# Shaping a minibinder against a DUF779 protein

The binder covers a surface built mostly from loops on a DUF779 domain-containing protein from Betaproteobacteria. Hydrophobic side chains lie among acidic ones, beside a stretch of backbone open to hydrogen bonding.

Target sequence: MEKRVMAAPEALDLLKVLKERYGPDLLFIQICGYCDHSSVYCYKVGEFMVSPQDVLIGRIDGVPYYVDASQHELFKRRQIIISVVKGDRSGDLSLEGTEGVIFRVSSHELSEEEFSKLDALDLQAA

Starting binder: SLHALEITKTKVLPNKKEKENKDKLQKLYNSLNADVYAGGFPLKMAVKFKTGENKVEISVFGPKSNKDLLKRVMEEASKRIEELKKELEEEAKQ

The 94-residue binder meets this surface mainly through its first helix and its second and third strands. All structures and effects on binding described here are computed, and none has been tested at the bench. Each design is made from and compared with the reference, the best binder so far.

## Design 1: F49->K

F49->K is predicted to be very harmful. On the binder's second strand, F49 forms a backbone hydrogen bond with target E47, but the lysine variant finds no reliable placement. Lysine has the same backbone groups, so the ring may matter for holding the strand in position.

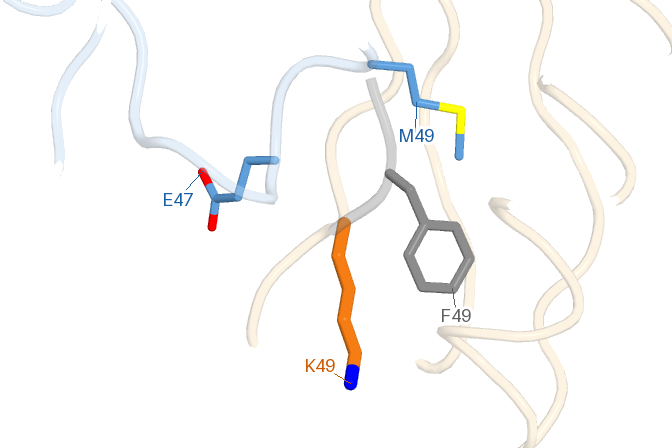
F49->K overlaid on the reference pose near target E47 and M49, with the old side chain gray, the new one orange and target residues blue. Only one of the repeated predictions is pictured each time, with dashes for its possible hydrogen bonds; a bond that most other predictions lack is treated as absent in the text.

## Design 2: F49->N

The prediction for F49->N is also strongly harmful. With small, polar asparagine, no dependable complex emerges in which to trace the bond to target E47, again suggesting a supporting role for the ring.

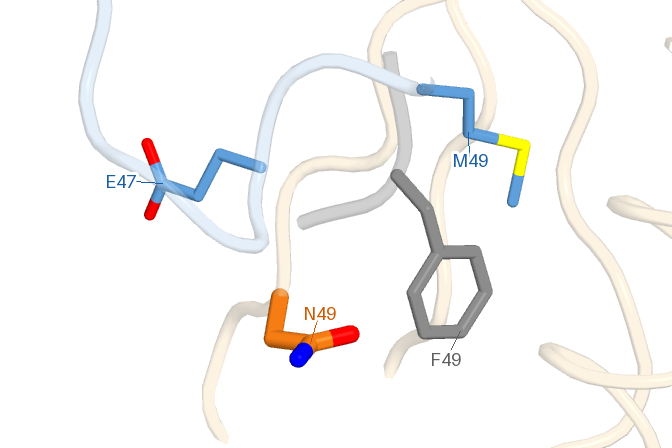
F49->N overlaid on the reference pose beside target E47 and M49.

## Design 3: V47->K + E57->D

Together, V47->K + E57->D are predicted to do severe harm. Binder V47 pairs its backbone with target M49 and rests against it, while E57, on the third strand, touches target L93. The variant's placement is uncertain. A charge at position 47 may disturb the pairing, but neither replacement is tested alone.

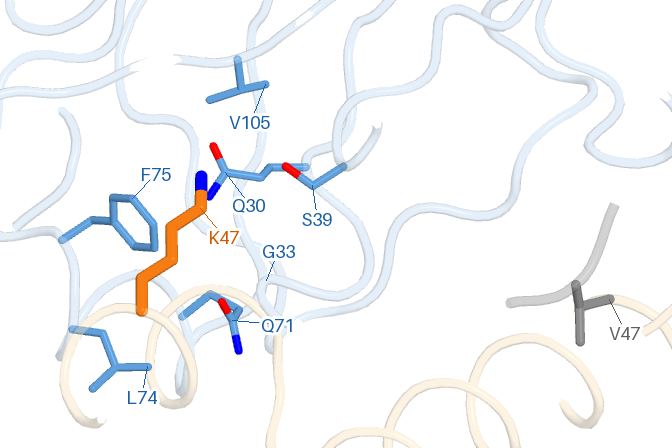
V47->K overlaid on the reference pose, with target residues including Q30, L74 and F75.

## Design 4: L25->A + Q26->H

L25->A + Q26->H is modeled as very harmful. Both original helix residues lean on target M49, and binder Q26 hydrogen bonds to the backbone of target V50. No clear binding arrangement remains, perhaps because the methionine loses some of its cover.

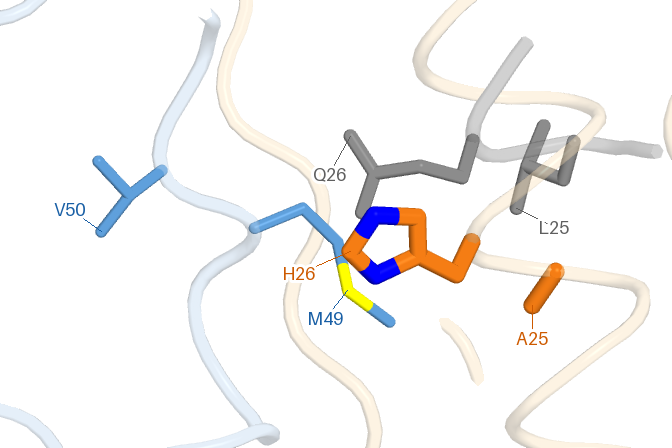
L25->A + Q26->H beside target M49 and V50.

## Design 5: Y37->Q

Y37->Q is predicted to be harmful. The helix tyrosine spans target Q53 and A69, whereas glutamine reaches only Q53. Binder K44 also loses its salt bridge to target D68. The broad ring probably covers this patch better.

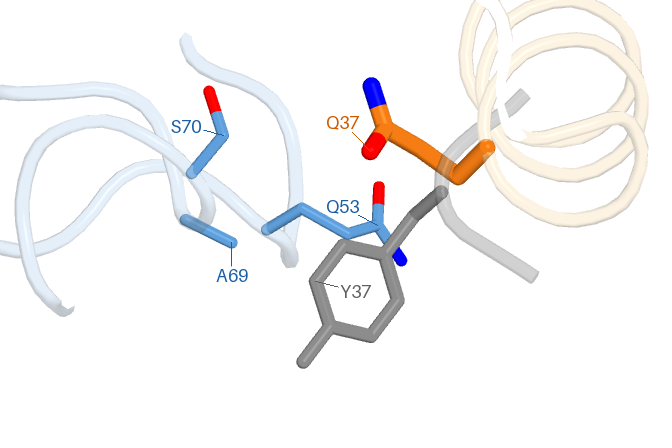
Y37->Q with target Q53, A69 and S70.

## Design 6: N33->R + E57->Q

Harm is expected from N33->R + E57->Q. In the reference, helix residue N33 hydrogen bonds to target S51 and Q53, and binder E57 touches target L93. Arginine may be too long for those bonds, although two replacements and an uncertain placement leave the cause open.

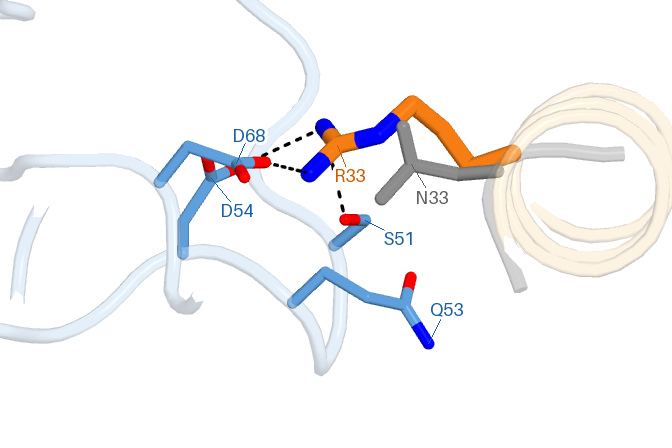
N33->R among target S51, Q53, D54 and D68.

## Design 7: A34->F + F61->I

A34->F + F61->I is predicted to be highly harmful. Helix residue A34 only grazes target Q53, while F61, on the third strand, lies against target I31. The variant cannot be positioned reliably, which could reflect crowding at 34 or altered packing at 61.

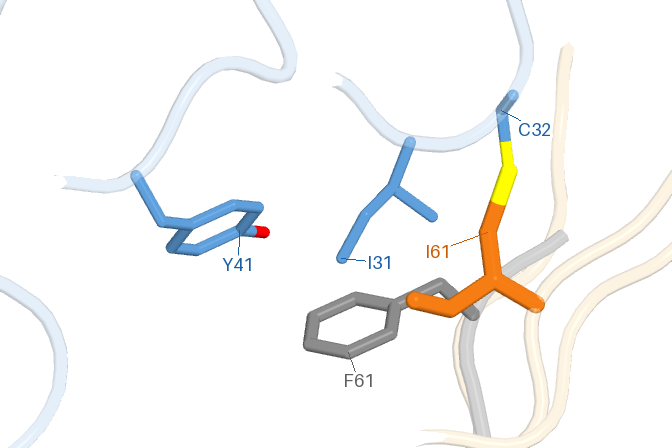
F61->I near target I31, C32 and Y41.

## Design 8: A34->G + F61->T

At the same positions, A34->G + F61->T is also very harmful in prediction, and yields no trustworthy complex. Glycine tends to weaken helices, and threonine offers target I31 less hydrophobic surface. Either could contribute.

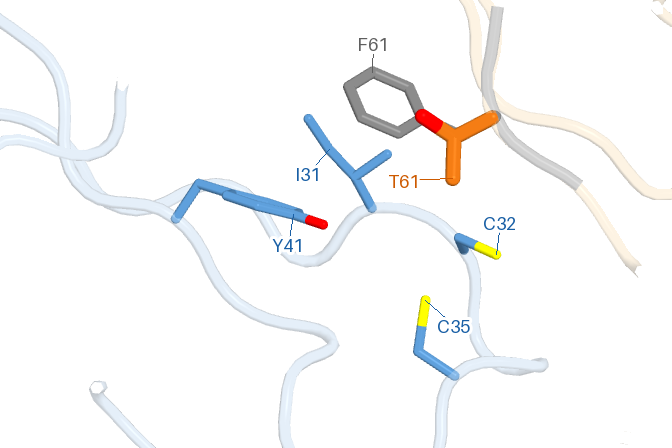
F61->T overlaid on the reference pose near target I31, C32, C35 and Y41.

## Design 9: P42->A + E57->R

The pair P42->A + E57->R is predicted to be harmful. Binder R57 keeps contact with target L93 and adds a hydrogen bond to the backbone of target D92. However, the loop proline's packing against target Y34 gives way to an alanine that merely brushes target D68, and binder K48 leaves target F48. The lost packing may outweigh the new bond.

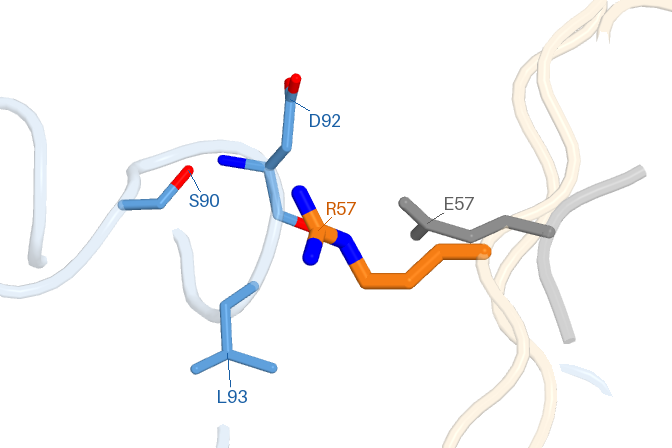
E57->R with target S90, D92 and L93.

## Design 10: K44->R + K55->R

K44->R + K55->R is predicted to be helpful, and both replacements enter the reference. On the second strand, R44 retains lysine's contact with target I31 and its salt bridge to target D54, but gives up target D68. Position 55, on the third strand, has no lasting target contact before or after. Arginine's broad charged group may suit the acidic site, but the contacts do not explain the gain or assign it to either replacement.

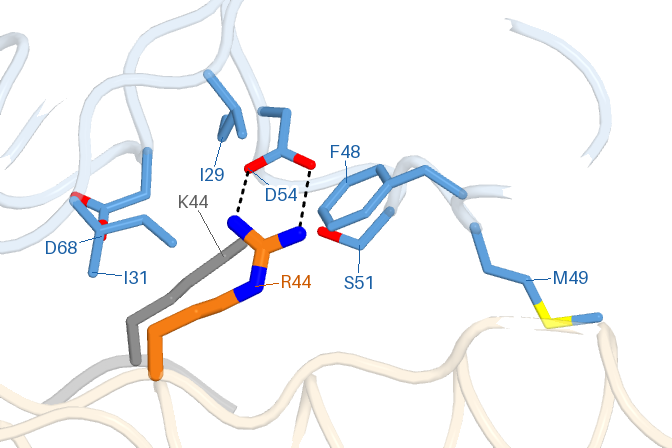
K44->R among target residues including I31, D54 and D68.

## Design 11: F49->A

Made in the new reference, F49->A is expected to be very harmful. The complex, with its backbone bond to target E47, is no longer convincingly modeled. Nonpolar alanine fares like lysine and asparagine, which suggests that this position needs hydrophobic bulk.

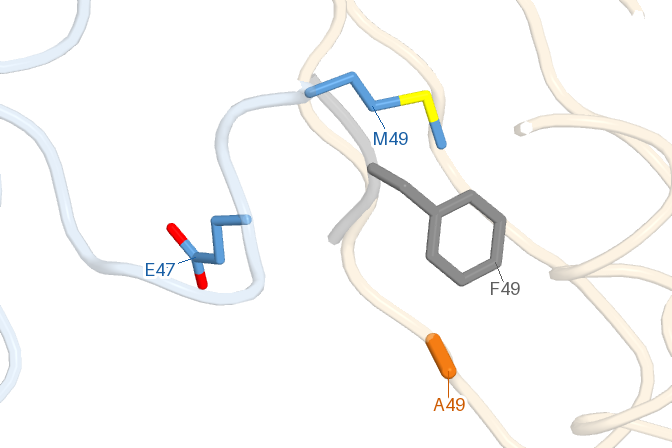
F49->A overlaid on the reference pose near target E47 and M49.

## Design 12: R44->E

The charge reversal R44->E is predicted to be severely harmful. Glutamate abandons target I31 and D54 to touch and hydrogen bond with target Y34. The binder shifts, its K48 now bridging target D54 and D68, and its V47 losing the backbone bond to target M49. Repulsion from the aspartates plausibly drives the move.

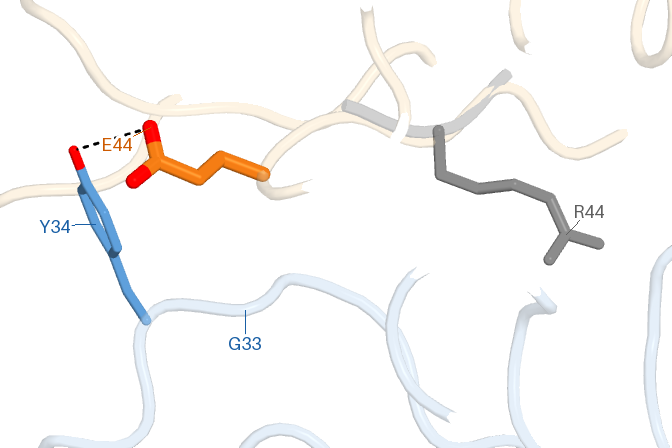
R44->E near target G33 and Y34, with the reference binder overlaid on the new pose.

## Design 13: L2->F + K50->D

Modeling marks L2->F + K50->D as very harmful. Binder loop residue L2 has no regular target partner, whereas K50, on the second strand, forms a salt bridge with target E47. Aspartate could repel that glutamate, but the variant has no settled placement and the phenylalanine may also contribute.

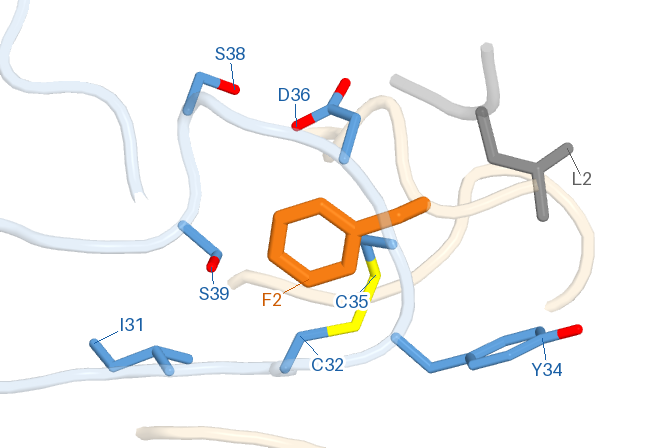
L2->F overlaid on the reference pose, with target residues including Y34, C35 and D36.

## Design 14: F61->K

F61->K is predicted to be very helpful and is carried forward. In the reference, the ring contacts target I31, Y41 and L93; lysine instead lies against target Y34. New contacts form along the same target loop: binder S1 hydrogen bonds to D36, binder H3 touches C35, and the backbone of binder L43 bonds to Y34.

Engaging this loop apparently outweighs the losses, which include binder Y37's contact with target A69 and binder K50's salt bridge. Lysine's long, flexible chain may offer a reach that isoleucine and threonine lack, though neither of those is tested alone.

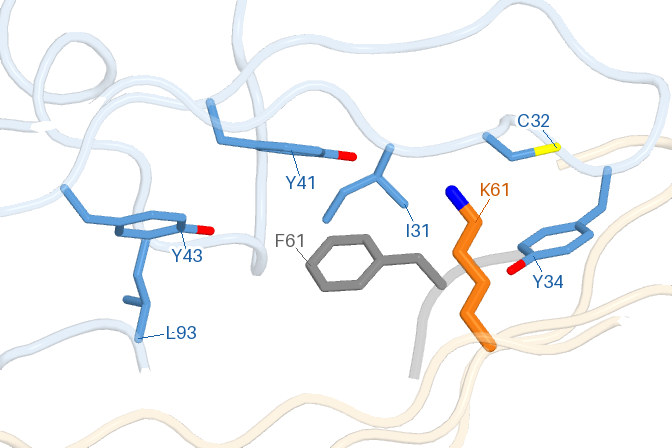
F61->K with target residues including I31, Y34, Y41 and L93.

## Design 15: K48->R

K48->R is predicted to be harmless but brings no clear gain, so the reference keeps lysine. Either second-strand residue rests on target Y43 and F48 and hydrogen bonds to Y43 and the backbone of target D92. Added contacts from binder L2 and H3 to target D36 make little apparent difference.

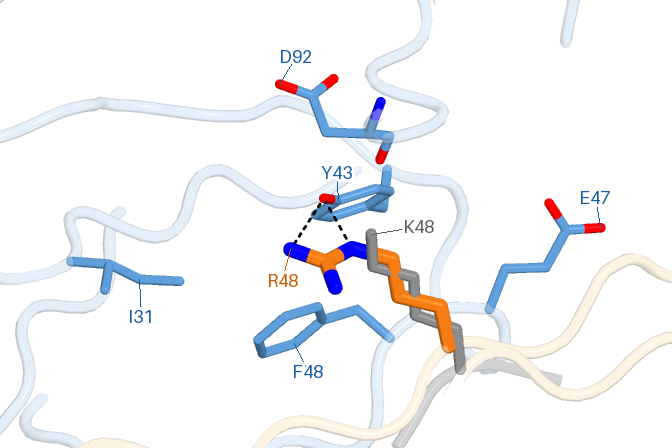
K48->R among target residues including Y43, F48 and D92.

## Design 16: Q26->V

Considerable harm is predicted for Q26->V. Valine still touches target M49 but cannot make glutamine's hydrogen bond to the backbone of target V50. Elsewhere, binder R44 loses packing with target Y34, while binder K48 gains target L93. The missing bond and valine's poor fit to helices are likely causes.

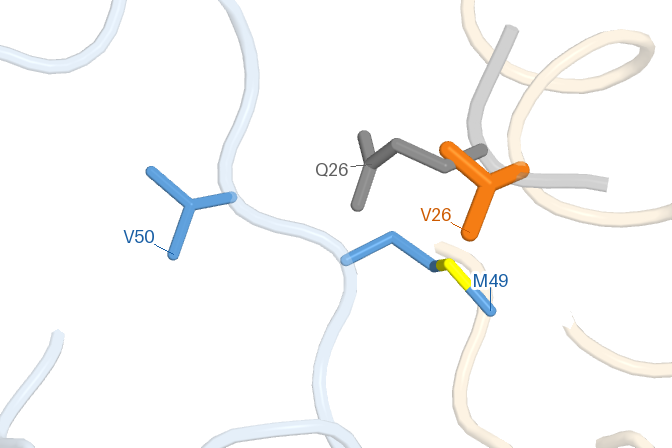
Q26->V beside target M49 and V50.

## The resulting binder: K44->R + K55->R + F61->K

Design 14 is the best overall. It is predicted to bind far better than the starting binder, and its interface is modeled with confidence.

Final sequence: SLHALEITKTKVLPNKKEKENKDKLQKLYNSLNADVYAGGFPLRMAVKFKTGENRVEISVKGPKSNKDLLKRVMEEASKRIEELKKELEEEAKQ

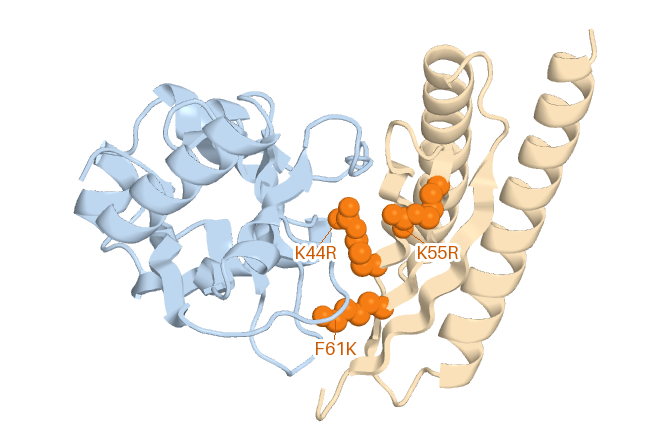
The final complex, with the target pale blue, the binder pale orange and the side chains from K44->R + K55->R + F61->K as orange spheres.

## What this target wants

The predictions favor a binder strand whose V47 and F49 pair with the backbone of target M49 and E47, with a bulky hydrophobic side chain kept at binder position 49. From the helix, L25, Q26 and Y29 cover target M49, the amides of Q26 and N33 supply hydrogen bonds, and tyrosine is preferred to glutamine at 37.

Long, positively charged side chains suit three binder positions: arginine at 44 facing target D54, lysine or arginine at 48 against target Y43 and F48, and lysine at 61 against target Y34. The predictions argue against an acid at 44, small or polar residues at 49 and valine at 26. Less certainly, since the evidence comes from paired replacements, they also discourage lysine at 47 and aspartate at 50.